Reshaping a nanobody against a bacterial DUF302 protein

The target is a bacterial DUF302 domain-containing protein: MSYFIRLSTNFKFDDAIDRMTKALQTEGFGILTDIDVKATLKEKLDVDFKKYRILGACNPSFAYKAFQVEDQIGIMMPCNVTVIEQDNGHVDISIMDPTAAFNVIENEELQPFAVELKNRLERCLTYLEEE

The starting binder is a nanobody: QVQLQESGGGLVQPGGSLRLSCSASGSDRAFNIMGWYRQALGKQRELVANIAKGGRANYIDSVKGRFTISRDNAKNMVYLQMNSLKPEDTAVYFCNAVPGIGSSGDDDYDYWGQGTQVTVSS

Modelled complex:
């Protein structure tokens, strides 16, 4: 079982981020965190790394309900999305697979939330595949 | 299993035209990006053009205005119309296909055709 779902695109890197952010908003997600891995590694280690962005996506209503059934679920949230420019020039957009990620939590009340969260995140990738 | 089959290569004089075709078979996965690469003798394989499922196309600068990539999603085909051909376009041209949305790490590899020779010479 893979922990991610991926779409390879021919978007430019910054365009991919803009498009995914808008798709996430359509499905009710806001961006809570934004990590520029390339810039961070240059700053901290003085190494040149490929363009790599980590976006923390959150749907507040969904998160509130999840907290009501599992106190420690915040360790698995927000849902991370990665945007990576690969050596071949493609830009990969990947989402966490919540059904795989939440599987290590022995709490059956989370399974409907994991499925719905996965469906919403997958629709975001589908919107971008169709563009 | 996925198979990509190129056709349309050949010998042509400078200024001439060729149309390459590539059919993809053997997959129930949708291909998100299809494209053409080329490899001239003694050189590394390079991108020529790619096209997304929705029609967004990219070209390298040396072929812009001369080459047009297109695809037929219903037939799982990609095409490269090559106009105003130059000797520098001589190469083996390879079809490439990239899978659509996937949750598995076991097959995110690109698929490649066997290549078709394009020779531009008088």
């Amino acid at each position: 079982m893979s922990y991610f779902i991926r779409l390879s695109t021919n978007f430019k890197f910054d365009d991919a981020i803009d498009r995914m952010t808008k798709a996430l908003q359509t499905e009710g997600f806001g961006i809570l965190t934004d990590i520029d891995v390339k810039a961070t590694l240059k700053e901290k280690l003085d190494v040149d790394f490929k363009k790599y962005r980590i976006l923390g996506a959150c749907n507040p209503s969904f998160a509130y309900k999840a907290f009501q059934v599992e106190d420690q679920i915040g360790i698995m949230m927000p849902c991370n999305v990665t945007v990576i420019e690969q050596d071949n020039g493609h830009v990969d957009i990947s989402i966490m697979d919540p059904t795989a990620a939440f599987n290590v939590i022995e709490n059956e009340e989370l399974q409907p939330f994991a499925v719905e969260l996965k469906n919403r995140l997958e629709r975001c990738l589908t919107y971008l595949e169709e563009e | 299993q996925v198979q990509l089959q190129e056709s349309g290569g050949g010998l042509v004089q400078p200024g001439g035209s060729l149309r390459l075709s590539c059919s993809a078979s053997g997959s129930d996965r949708a291909f998100n990006i299809m494209g053409w690469y080329r490899q001239a003798l003694g050189k590394q394989r390079e991108l020529v053009a790619n096209i997304a499922k929705g029609g967004r196309a990219n070209y390298i600068d040396s072929v812009k205005g001369r080459f047009t990539i297109s695809r037929d999603n219903a037939k799982n085909m990609v095409y490269l119309q090559m106009n105003s051909l130059k000797p520098e376009d001589t190469a083996v041209y390879f079809c490439n296909a990239v899978p659509g949305i996937g949750s598995s790490g076991d097959d995110d590899y690109d698929y490649w055709g066997q290549g078709t020779q394009v020779t531009v010479s008088s």

Residues are numbered sequentially along each chain, not by an antibody scheme. All structures and outcomes here are computed predictions, with no binding measured.

The site spans a target strand from Arg6 to Thr9, the following loop at Asn10, and a helix bearing Leu125 and Glu129. The binder's CDR1 loop lies against the strand, CDR2 surrounds Asn10, and CDR3 touches both strand and helix. Each trial mutates the parent sequence, meaning the best design so far.

Problem: In CDR2, Gly54 grazes target residues Glu129 to Glu131. What does alanine in place of Gly54 do?

Solution: It ranks better and joins the parent sequence. Ala54 rests against Glu131, although binder Asp108 loses its salt bridge to target Arg6. The added methyl probably fills a little empty space.

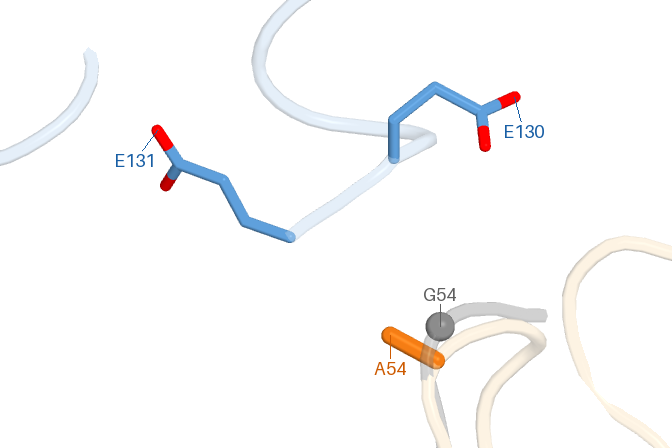
Alanine (new, orange) replaces Gly54 (old, gray) beside target Glu130 and Glu131 (blue). The close-ups each come from a single predicted structure, whose polar contacts are dashed; the discussion ignores those that don't recur across predictions.

Problem: In CDR3, Gly100 brushes target Arg6 and Glu129. How does isoleucine in place of Gly100 fare?

Solution: The result is a predicted loss, so glycine stays. Ile100 leans on Glu129 and other contacts form, but binder Ile101 leaves target Thr126 and Glu129. The bulk may displace the loop.

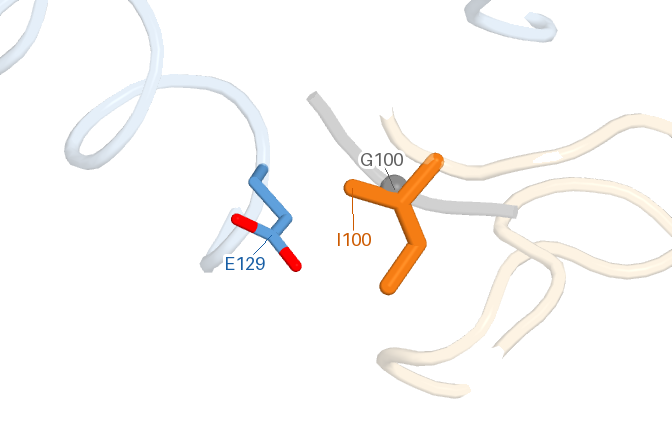
Isoleucine replaces Gly100 near target Glu129.

Problem: Asp107, also in CDR3, hardly reaches target Arg6. What follows from arginine in place of Asp107?

Solution: The ranking is about level, and aspartate remains. Arg107 is just as marginal, which suggests that charge matters little here.

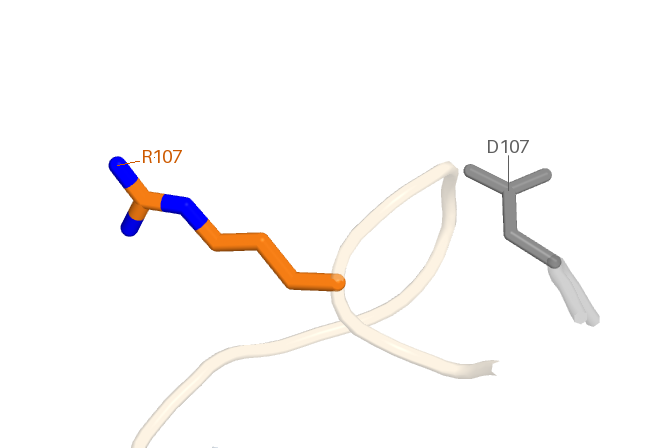
Arginine replaces Asp107, with the old binder overlaid on the new pose and no target residue close enough to draw.

Problem: CDR3's Gly105 skims target Phe4 and Arg6. What about serine in place of Gly105?

Solution: Little changes in silico, and the parent sequence stands. Ser105 finds no lasting partner on the target.

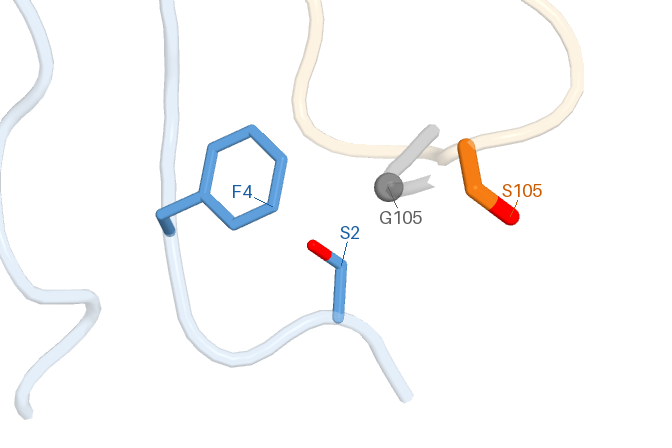
Serine replaces Gly105, shown with target Ser2 and Phe4.

Problem: Next door, Ser104 lightly touches target Ser2. What comes of proline in place of Ser104?

Solution: It ranks about the same and is not kept. The proline ring meets target Phe4, but that contact brings no evident advantage.

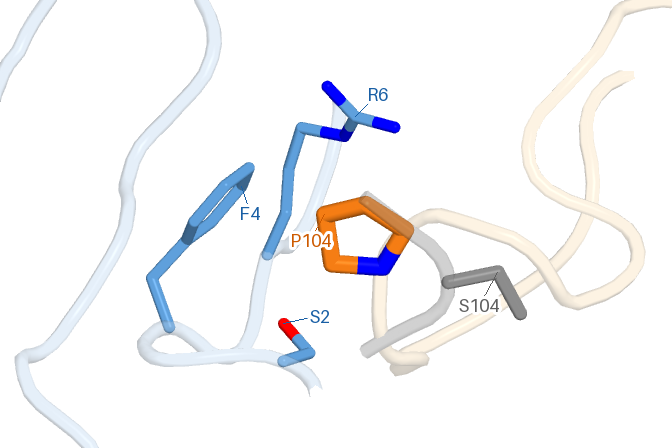
Proline replaces Ser104, shown with target Ser2, Phe4 and Arg6.

Problem: CDR1's Asn32 hydrogen-bonds to the backbone of target Ser8, while Gly105 skims target Phe4 and Arg6. What happens with arginine in place of Asn32 and alanine in place of Gly105?

Solution: The pair underperforms in silico and is dropped. Arg32 bonds to target Glu129's backbone instead, and Ala105 only brushes target Ser2. Binder Lys53 loses its salt bridge to Glu129, perhaps crowded by the arginine, though neither mutation can be blamed alone.

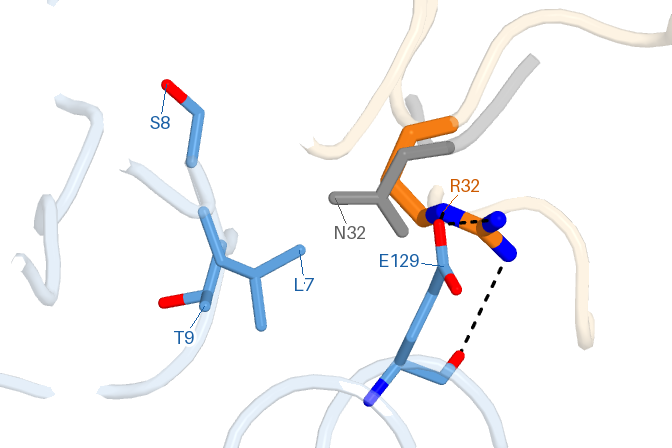
Arginine replaces Asn32 near target Leu7, Ser8, Thr9 and Glu129.

Problem: CDR3's Ile101 nestles against target Leu7, Leu125, Thr126 and Glu129, and Ser104 grazes target Ser2. How do phenylalanine in place of Ile101 and leucine in place of Ser104 perform?

Solution: They rank far worse, and neither is kept. Phe101 additionally reaches target Ile5 and Glu122, Leu104 has no stable contact, and binder Gly102 loses its backbone hydrogen bond to target Arg6. The ring may pry CDR3 off the strand, but leucine could also contribute.

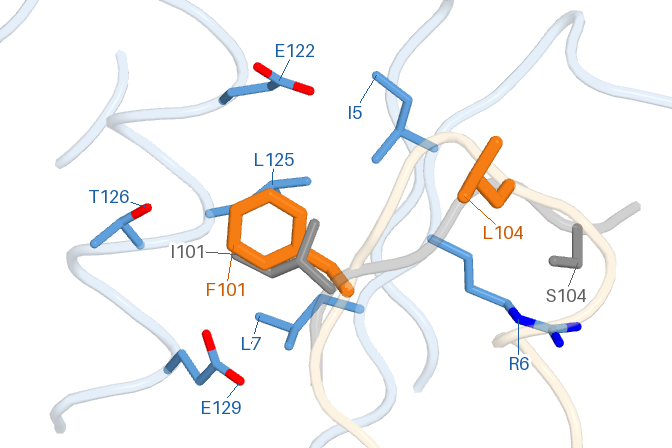
Phenylalanine replaces Ile101 and leucine replaces Ser104, with target residues including Ile5, Leu7, Glu122 and Leu125.

Problem: Gly100 still lies at the fringe of target Arg6 and Glu129. What does aspartate in place of Gly100 bring?

Solution: The predicted loss is large, and glycine stays. The binder can no longer be placed reliably. Since isoleucine also lost ground, glycine's small size or flexibility probably matters, and repulsion from Glu129 may add to the cost.

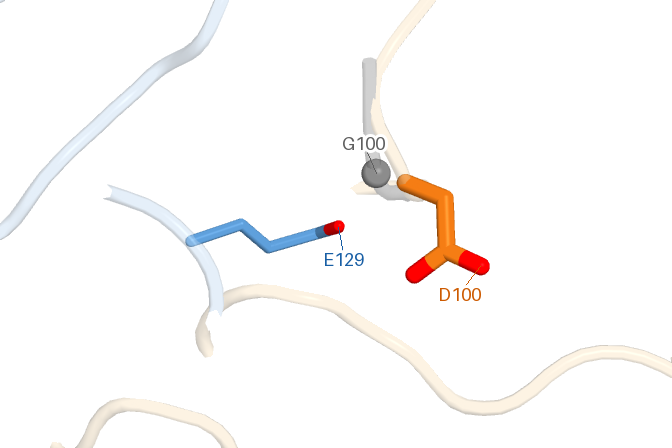
Aspartate replaces Gly100, shown with target Glu129.

Problem: CDR2's Asn58 hydrogen-bonds to the backbone of target Asn10. How does histidine in place of Asn58 compare?

Solution: The modelled interaction gets weaker, so asparagine remains. His58 keeps the bond and adds packing against Asn10, leaving the loss unexplained by contacts.

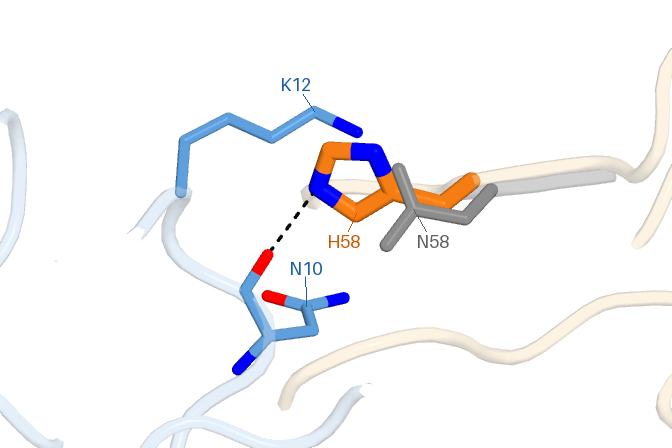
Histidine replaces Asn58 near target Asn10 and Lys12.

Problem: Ala52 in CDR2 scarcely meets target Asn10. What is the effect of lysine in place of Ala52?

Solution: It is predicted to impair binding and is discarded. Lys52 lies along Asn10 and bonds to the backbone of target Leu128 and Glu129, but binder Ala54 parts from target Glu131. Accommodating the long chain may disturb CDR2's fit.

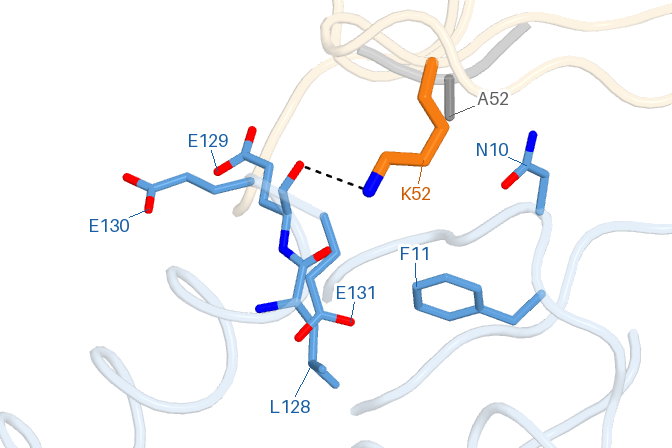
Lysine replaces Ala52 among target Asn10, Phe11 and Leu128 to Glu131.

Problem: CDR2's Asn50 hydrogen-bonds to target Asn10. Where does leucine in place of Asn50 rank?

Solution: It ranks far worse, with no trustworthy arrangement of the complex, and is rejected. Leucine is similar in size but its side chain cannot hydrogen-bond, so this polar link is probably important.

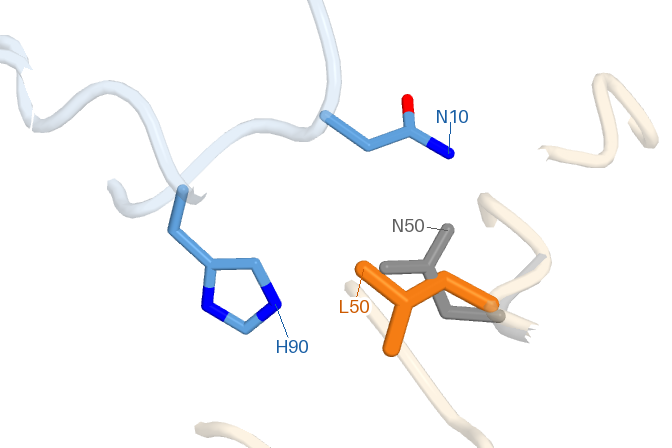
Leucine replaces Asn50, with the variant overlaid on the earlier pose beside target Asn10 and His90.

Problem: Ile101 contacts target Leu7, Leu125, Thr126 and Glu129. What does valine in place of Ile101 do?

Solution: A predicted gain makes this the new parent sequence. Val101 retains Leu7 and Leu125, its backbone bonds to Glu129, and binder Asn32 now touches Glu129 too. A smaller hydrophobic side chain may let the loop settle closer.

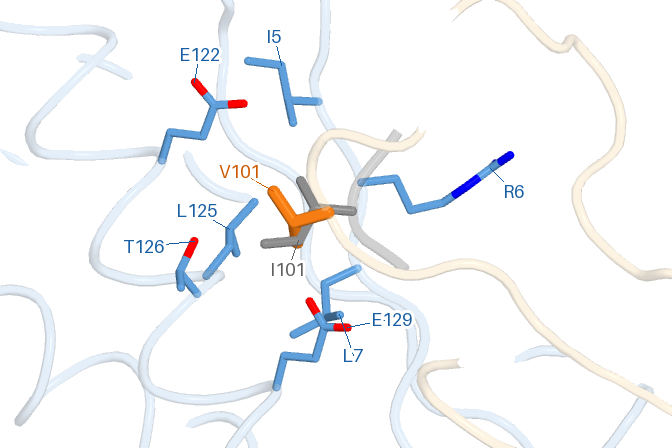
Valine replaces Ile101 amid target residues including Leu7, Leu125, Thr126 and Glu129.

Problem: Ile51 in CDR2 makes only glancing contact with target Asn10. How about valine in place of Ile51?

Solution: This underperforms in silico, so isoleucine stays. The contact is unchanged and offers no explanation.

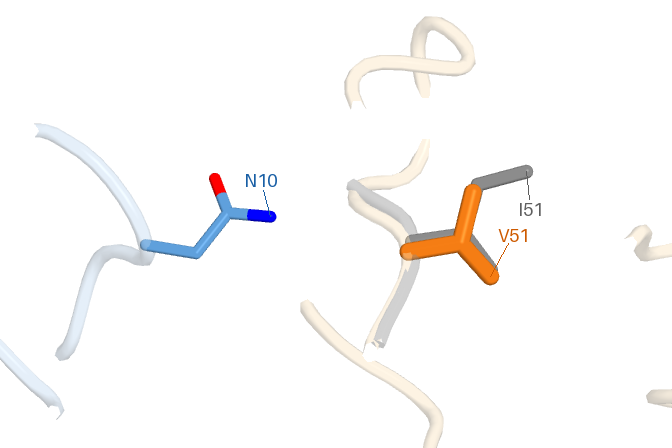
Valine replaces Ile51 near target Asn10.

Problem: In the current parent sequence, CDR3's Gly102 and Ser103 have no consistent target contact. What happens with tyrosine in place of each?

Solution: The modelled interaction gets stronger, and both mutations carry forward. Tyr102 lies against target Phe4 and Arg6, pairing backbones with Arg6. Tyr103 contacts target Ile5 and hydrogen-bonds to target Glu122. Binder Ser104 and Tyr37 gain bonds to the target backbone, while Val101 gives up target Leu7 and Glu129. The rings probably extend the interface along the strand, though their separate contributions are unknown.

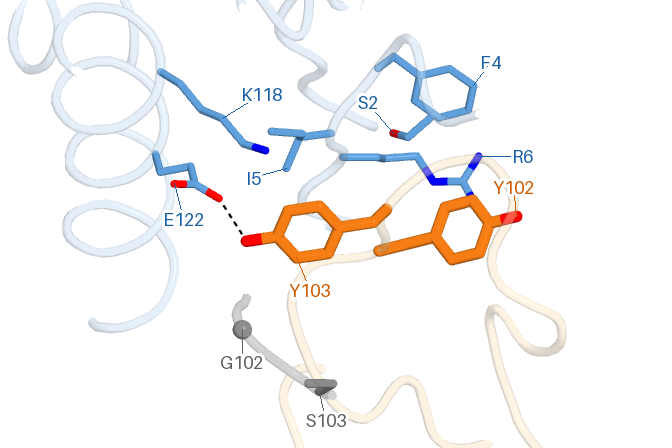
Tyrosines replace Gly102 and Ser103, with the old binder overlaid on the new pose near target residues including Phe4, Ile5, Arg6 and Glu122.

Problem: Val101 now rests on target Leu125. What results from asparagine in place of Val101?

Solution: It is predicted to impair binding greatly, and valine stays. Asn101 makes a backbone bond to target Glu129 but loses Leu125. Binder Tyr103 stops packing against target Glu122, and binder Lys53 loses a salt bridge to target Glu130. A polar amide seems ill suited to this hydrophobic spot.

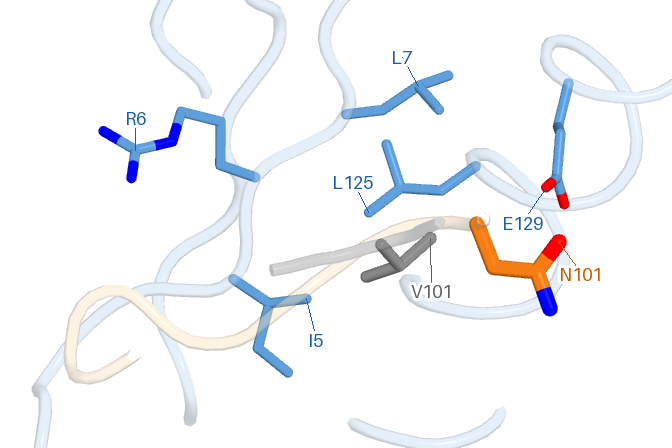
Asparagine replaces Val101 near target Ile5, Arg6, Leu7, Leu125 and Glu129.

The best design overall carries Ala54, Val101, Tyr102 and Tyr103. It ranks far better than the start, with a confidently predicted interface: QVQLQESGGGLVQPGGSLRLSCSASGSDRAFNIMGWYRQALGKQRELVANIAKAGRANYIDSVKGRFTISRDNAKNMVYLQMNSLKPEDTAVYFCNAVPGVYYSGDDDYDYWGQGTQVTVSS

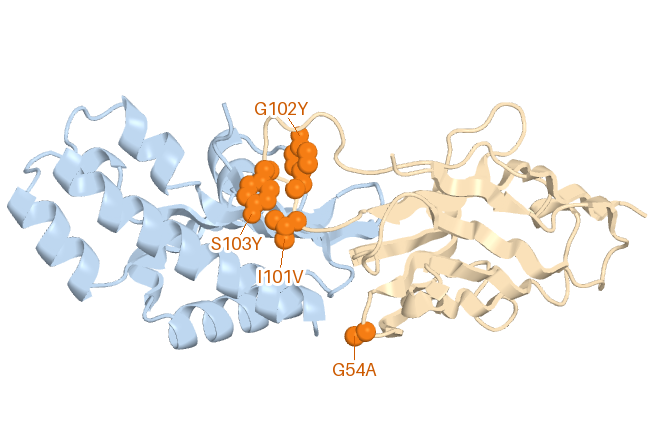
The whole final complex shows the target in pale blue, the binder in pale orange and the mutated side chains as orange spheres.

For this target, the predictions favor a polar CDR2 around target Asn10, with binder Asn50, Arg56 and Asn58 supplying hydrogen bonds. Nearby, they favor alanine at 54, while Lys53 pairs with target Glu129 and Glu130 and binder Asn32 holds the strand's backbone. In CDR3 they favor glycine at 100, a small hydrophobic residue at 101 against target Leu125, and tyrosines together at 102 and 103, reaching the strand and target Glu122.

They disfavor bulk or negative charge at binder position 100, a polar amide at 101, leucine at 50 and lysine at 52, as well as even modest mutations at 51 and 58. Added contacts alone do not ensure a predicted gain, so check what each mutation displaces.